# Fitting a minibinder to an Abi family protein

The binder covers a largely helical surface of an Abi family protein from Coprobacillaceae, where hydrophobic side chains lie among charged ones. Nothing here is measured in a laboratory: all structures and effects on binding are computed.

Target: MENDKPRLSLDEQIQHLKGKGILFNIMDEGSAKQYLKYNNNYYKLTSFRKNYDKHPGGENKGKYIRLEFTYLVDVLIIDMRLRYRIVEMALDIEHHMKLQLLRKMTSMMRMVIKLSKIILIHWTIGIRKIFF

Starting binder: MSLAEIARIADEGGEEGLIEAMERVVEKAASLASEMGSVLERSKDASPEEKVRNLKELYRLLDELSAAIDLIKELNRRLYRVAQQ

The predicted pose of the binder on its target:
């Protein structure tokens, strides 16, 4: 057994999100279920919900305030695009830096390598602090 | 300074222009990344309408950062060719 908890079906995933107060007014439940089916990213997507406030009391205590499913999708798209571009840049620079190690211009290449690390660290930490 | 202006420095300034342009575009990319972080931080307590506007702003900043990355890659290739001479 690789996992002590069963995986949620798509219907169970939608009901779980609704139970947390997540809204489907912009992307309806049918579209959201189709998105989850084809992207298989439920855990990563749902982790972004933690950036949103919850009702402190009343009938909706513990449910998220005005959190649309589509907002979680947008954050996931931005995160994936940013990470892809940074990895692409880092690999490109690493290739050319190996060819230029003995040149006086390597300090500029080191600066770009530091930039890619700074971007990844700040974004990843920011995502964890704000969304988790 | 715009990415177009940075590219012009590279085109017009020979090897020294390439070095200056690379420095400027790296600074620009760092600034764009910092701005994306700031937008993300402001979204934490923002209204739903502000969160949507902030998401749109993140997309715009990502496009601009992507363009800056494209320029970094191009300038790196040019600097490589110059270094071979």
């Amino acid at each position: 057994m690789e996992n002590d908890k069963p995986r949620l079906s798509l219907d169970e995933q939608i009901q779980h999100l609704k139970g947390k107060g997540i809204l489907f007014n912009i992307m309806d439940e049918g579209s959201a279920k189709q998105y989850l089916k084809y992207n298989n990213n439920y855990y990563k997507l749902t982790s972004f919900r933690k950036n949103y406030d919850k009702h402190p009391g009343g009938e909706n205590k513990g449910k998220y305030i005005r959190l649309e499913f589509t907002y979680l999708v947008d954050v996931l798209i931005i995160d994936m695009r940013l990470r892809y571009r940074i990895v692409e840049m880092a690999l490109d620079i690493e290739h050319h830096m190996k060819l230029q190690l003995l040149r006086k211009m390597t300090s500029m290449m080191r600066m770009v390598i530091k930039l890619s690390k700074i971007i990844l660290i700040h974004w990843t930490i920011g995502i964890r602090k704000i969304f988790f | 300074m715009s990415l177009a202006e940075i590219a012009r420095i590279a085109d017009e300034g020979g090897e020294e222009g390439l070095i200056e342009a690379m420095e400027r575009v790296v600074e620009k990319a760092a600034s764009l990344a910092s701005e994306m972080g700031s937008v993300l931080e402001r979204s934490k307590d923002a209204s739903p309408e502000e969160k949507v506007r902030n998401l749109k702003e993140l997309y715009r900043l990502l496009d601009e950062l992507s363009a800056a990355i494209d320029l970094i890659k191009e300038l790196n290739r040019r600097l490589y060719r110059v270094a071979q001479q």

The 85-residue binder meets this surface mainly through helices 2 and 3. Each mutant is made from and compared with the baseline, the best design so far. Residues are the binder's unless marked as the target's.

## Contacts along helices 2 and 3

Tighter or looser binding after K73->W?

Result: Much looser, as predicted. On helix 3, K73 forms a salt bridge with target E88 and lies against target D92. The mutant cannot be placed reliably; a bulky, rigid ring may suit this acidic patch poorly.

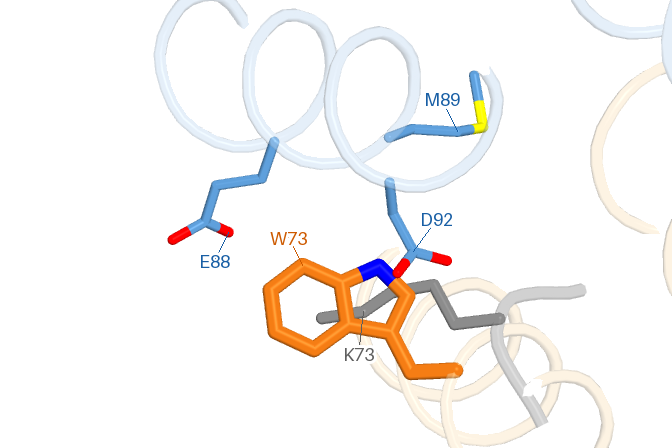
K73->W with target E88, M89 and D92, showing the old side chain in gray, the new in orange and target residues in blue. Throughout, dashed lines are the polar contacts of just the one model drawn; the text goes by what most predictions agree on, which may be fewer bonds.

Are I19->M, E41->I and S66->W together positive, negative or null for affinity?

Result: Strongly negative, by prediction. In the baseline, I19 touches target M105, S66 hydrogen-bonds to target R85, and E41 has no lasting partner. Tryptophan could crowd the serine's site, but the mutant's placement is uncertain and no edit is isolated.

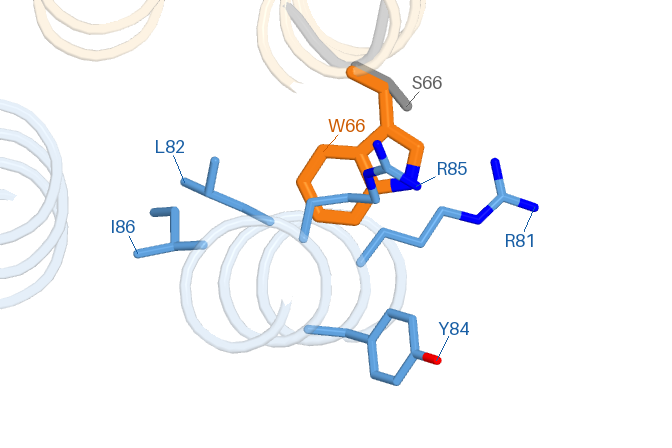
S66->W laid onto the baseline pose, with target R81, L82 and R85.

Do M22->S, L40->K and S66->Y reduce binding?

Result: Yes, predicted binding falls. M22 only grazes target M108, but L40 rests on target W123, I127 and I130. Charge in that hydrophobic patch or bulk beside target R85 could be costly, though no dependable pose emerges to show which.

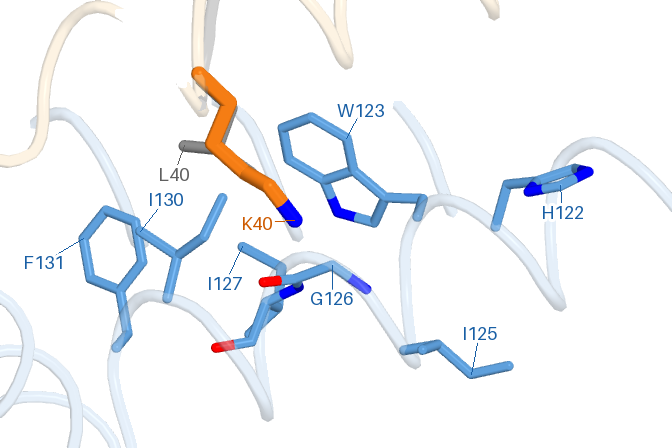
L40->K laid onto the baseline pose, with target W123, I127 and I130.

Are S66->Y, K73->T and L79->E bad news for binding?

Result: Yes, modelled binding suffers. The edits replace polar partners of target R85 and E88, along with a leucine that brushes target Q100. Disturbed polar pairing is a plausible cause, but the new contacts are unresolved.

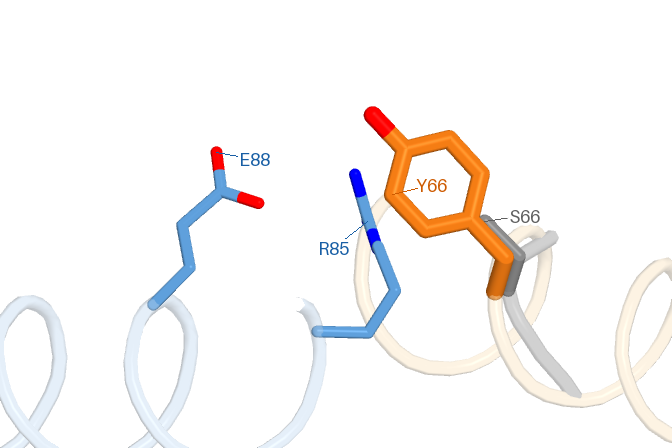
S66->Y laid onto the baseline pose, with target R85 and E88.

## The middle of the interface and its edges

Is binding preserved, improved or reduced following K44->M?

Result: Preserved, in the prediction. At the end of helix 2, lysine skims target N51, and methionine skims target D53. L40 loses touch with target I127 and I130 at little apparent cost. The baseline stays.

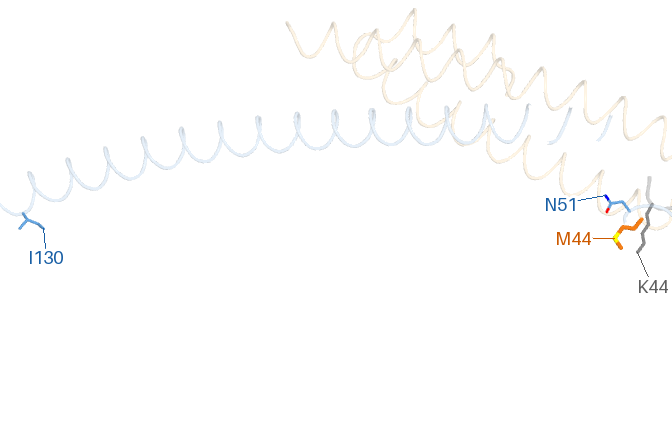
K44->M with target N51 and I130.

Tighter or looser binding after I69->L?

Result: Looser, as computed. I69 sits against target R85 and M89, while the mutant has no clear placement. Leucine is the same size but branches differently, suggesting that shape matters here.

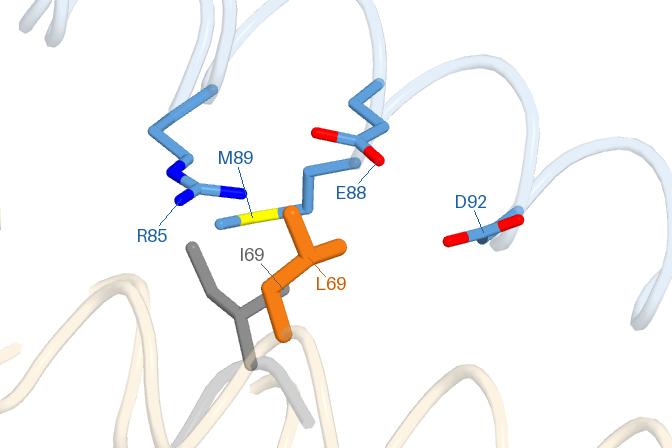
I69->L with target R85, E88, M89 and D92.

How do L40->W, Y59->D and L62->I together rate for affinity?

Result: Most likely null for predicted affinity. W40 trades leucine's contacts for target N51 and I125, hydrogen-bonding to the latter's backbone. D59 gives up tyrosine's hydrogen bond to target D74 but forms a salt bridge with target R81. I62 keeps leucine's partners. Gains may offset losses, and the edits are not kept.

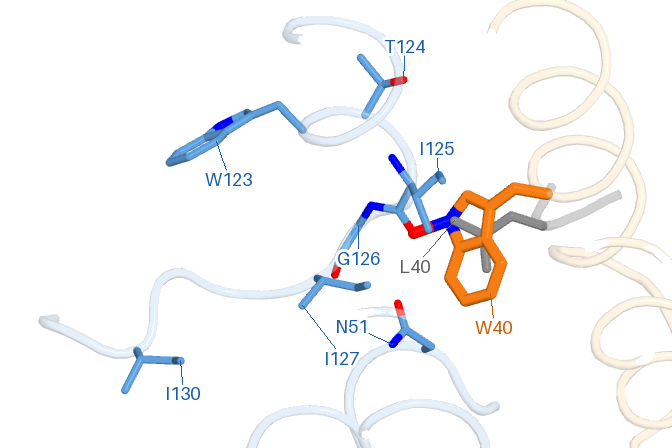
L40->W with target N51, W123 and I125.

Does V52->L reduce binding?

Result: No, predicted binding holds. Both hydrophobic side chains rest on target Y71, so the extra carbon seems to add little. The baseline keeps valine.

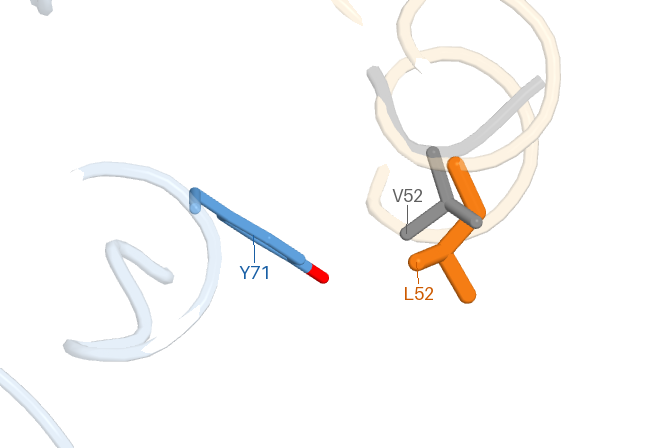
V52->L with target Y71.

Is L62->Y bad news for binding?

Result: Yes, binding is expected to suffer. Midway along helix 3, leucine nestles against target I78, R81 and L82. Tyrosine exchanges target I78 for target R85, and Y59 loses target I77. The larger ring probably disrupts a site that suits aliphatic side chains.

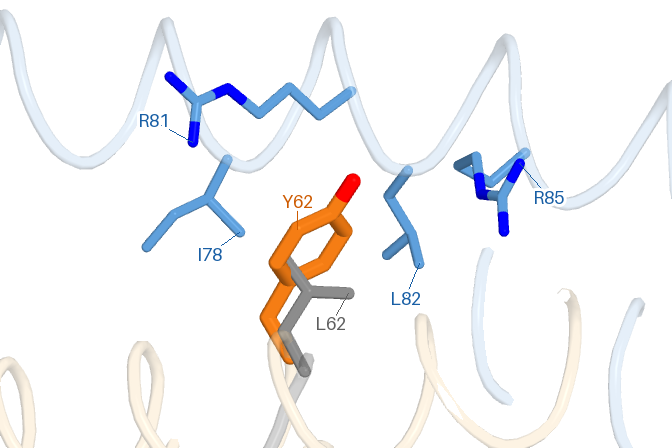
L62->Y with target I78, R81, L82 and R85.

Is binding preserved, improved or reduced following A29->K, E41->Y and K73->G?

Result: Greatly reduced, by prediction. Lysine brings bulk and charge near target L115, while glycine removes the salt bridge to target E88 and may destabilize helix 3. Without a trustworthy pose, the three edits' roles remain unclear.

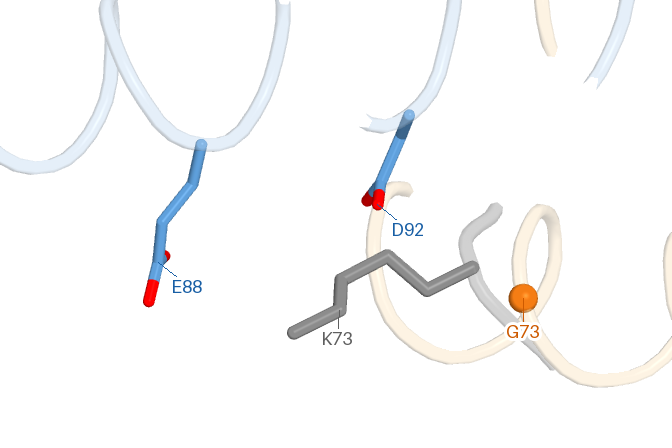
K73->G with target E88 and D92.

Tighter or looser binding after L79->A?

Result: Neither, really, as modelled. Leucine grazes target Q100, whereas alanine meets target M108. N76 gains a hydrogen bond to target D92, but Y59 and I72 lose some packing, perhaps evening things out. The baseline stays.

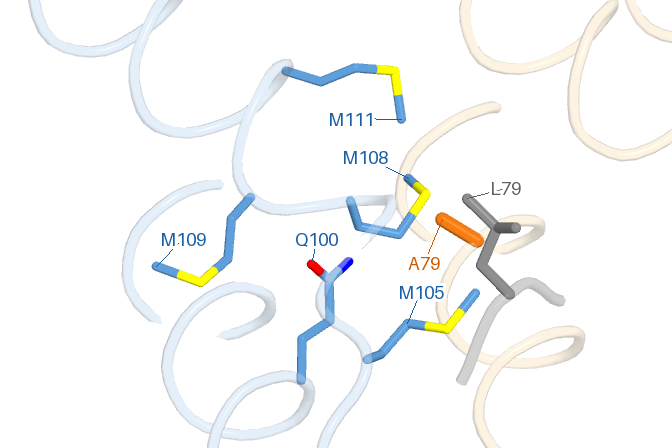
L79->A with target Q100, M105 and M108.

## The target's loops and the neighbouring helical face

Is K51->R positive, negative or null for affinity?

Result: Positive, the prediction says. Early in helix 3, lysine rests against target Y52. Arginine keeps that contact, adds target Y71 and hydrogen-bonds to the backbone of target I65 and R66. Its flat, donor-rich guanidinium group probably suits both rings and backbone carbonyls. The pose shifts, and K44 gains a backbone hydrogen bond with target D53. This mutant becomes the baseline.

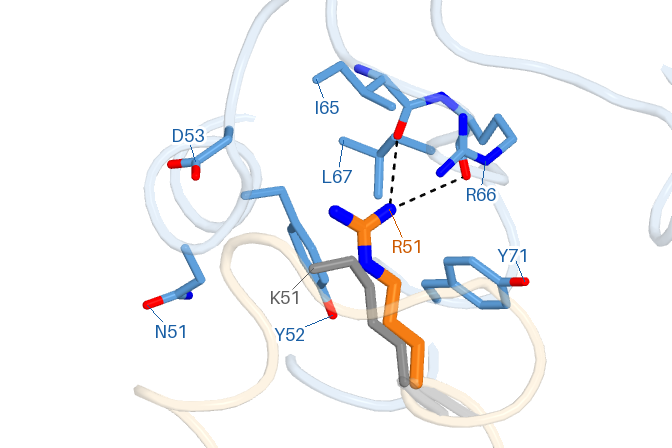
K51->R with target Y52, I65, R66 and Y71.

Do E15->R, K44->Y and D63->W reduce binding?

Result: Yes, predicted binding drops sharply. E15 pairs with target R103, so reversing its charge may cause repulsion. K44 binds through its backbone, and D63 has no regular partner. The mutant's placement is unreliable, leaving the cause open.

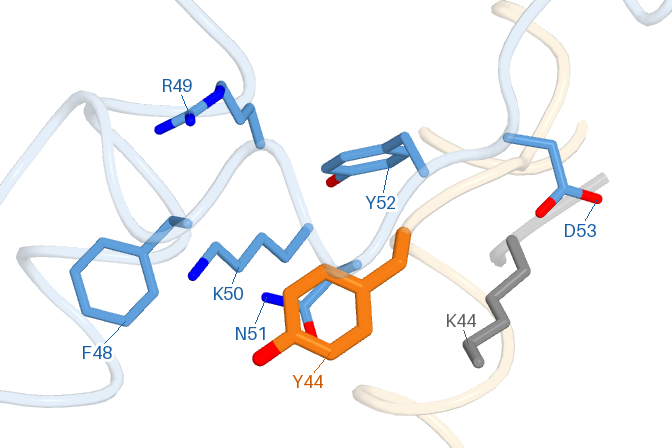
K44->Y laid onto the baseline pose, with target K50, N51, Y52 and D53.

Are V52->L, S66->V and I69->T bad news for binding?

Result: Yes, computed binding weakens. L52 loses valine's faint contact with target Y71. V66 leans on target R85 without the former hydrogen bond, while T69 bonds to that arginine and still touches target M89. Threonine's bond may not repay the loss of isoleucine's packing, though the edits are not separated.

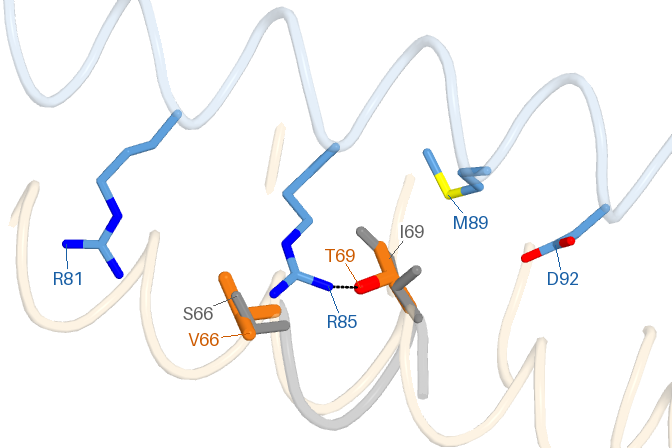
I69->T and S66->V with target R81, R85, M89 and D92.

Is binding preserved, improved or reduced following I19->Y, K44->R and K73->M?

Result: Improved, by prediction. Where I19 brushes target Q100 and R103, Y19 lies against target K104 and M108. R44 keeps its backbone bond with target D53 and adds a salt bridge to it, packing against target N51 and hydrogen-bonding to the backbone of target K50. Flexible M73 replaces lysine's salt bridges with packing along target E88, M89 and D92, while R77 now pairs with target D92.

The pose shifts, and E15 loses its bridge to target R103. Any of the edits could contribute, and all three enter the baseline.

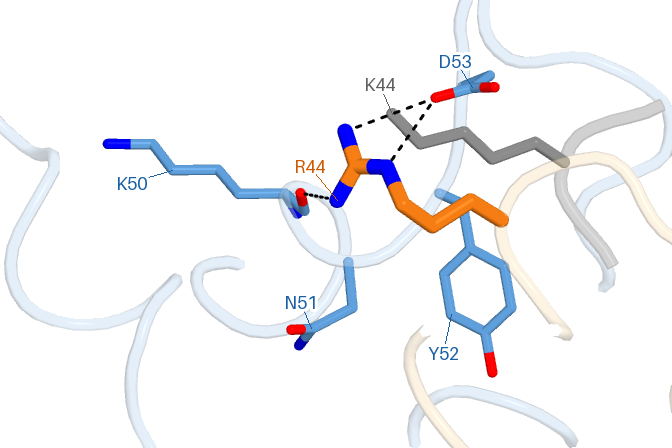
K44->R with target K50, N51, Y52 and D53.

## The packing face of helix 3

Tighter or looser binding after I72->A?

Result: Neither, really, as predicted. Isoleucine presses against target M89, which alanine hardly reaches. I69 and M73 may cover that methionine well enough. The baseline keeps I72.

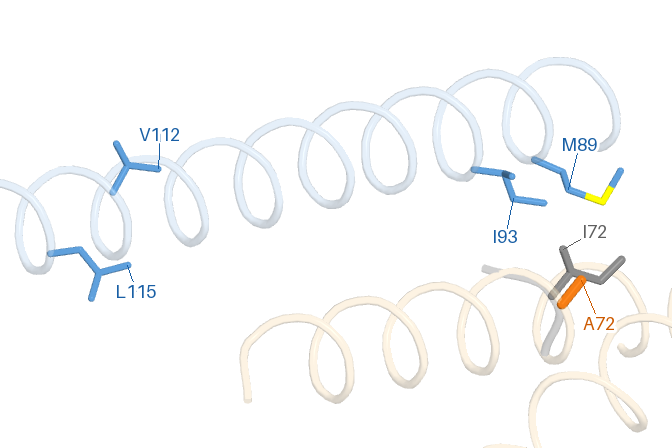
I72->A with target M89, I93, V112 and L115.

How do L58->I, Y59->K and N76->A together rate for affinity?

Result: Most likely negative for predicted affinity. I58 retains contact with target I78 and W123. K59 swaps tyrosine's hydrogen bond to target D74 for a salt bridge but loses target I77. A76 replaces glancing contacts with packing against target M109, and R77 loses its bridge to target D92. These losses may outweigh the gains, and the edits are dropped.

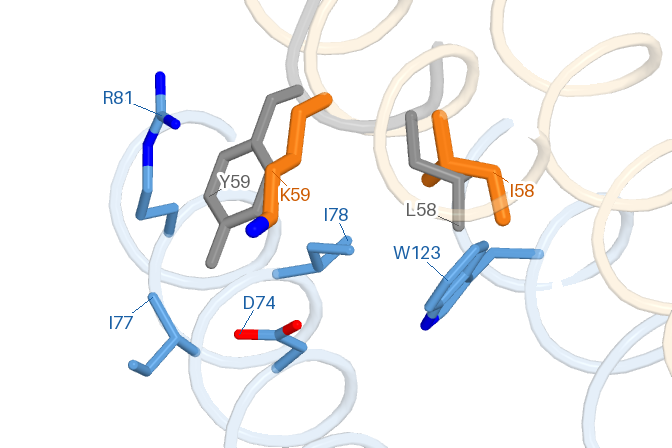
Y59->K and L58->I with target D74, I77, I78 and W123.

## The whole interface

The best design carries I19->Y, K44->R, K51->R and K73->M, and is predicted to bind far better than the start.

Final binder: MSLAEIARIADEGGEEGLYEAMERVVEKAASLASEMGSVLERSRDASPEERVRNLKELYRLLDELSAAIDLIMELNRRLYRVAQQ

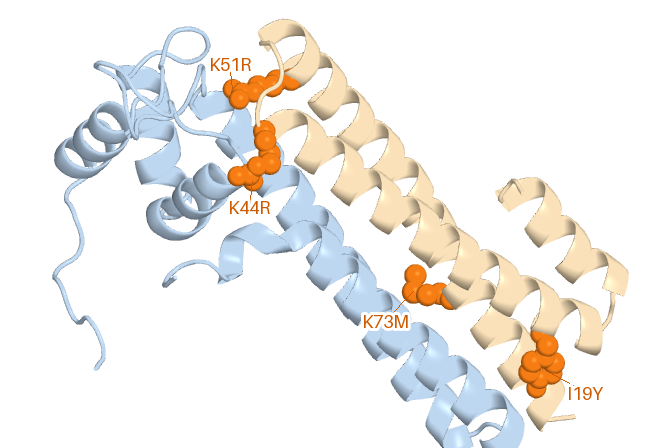
The final complex, with the target pale blue, the binder pale orange and side chains that differ from the start as orange spheres.

The predictions favor arginine at binder position 51, reaching the target's tyrosines and loop backbone; this is the only gain traced to a single edit. They also favor, as a set, aromatic Y19 against target K104 and M108, positive R44 beside target D53, and flexible M73 over target M89.

Along helix 3, the preferred pattern combines aliphatic packing from L62 and I69 with polar partners for the target's charges: Y59 for target D74, and small S66 and acidic D70 for target R85. Positions 52, 72 and 79 tolerate the single edits tried.

The predictions argue against tyrosine at 62, leucine at 69 and tryptophan at 73. Larger side chains at 66 and glycine at 73 also look risky, though that evidence comes only from combined edits.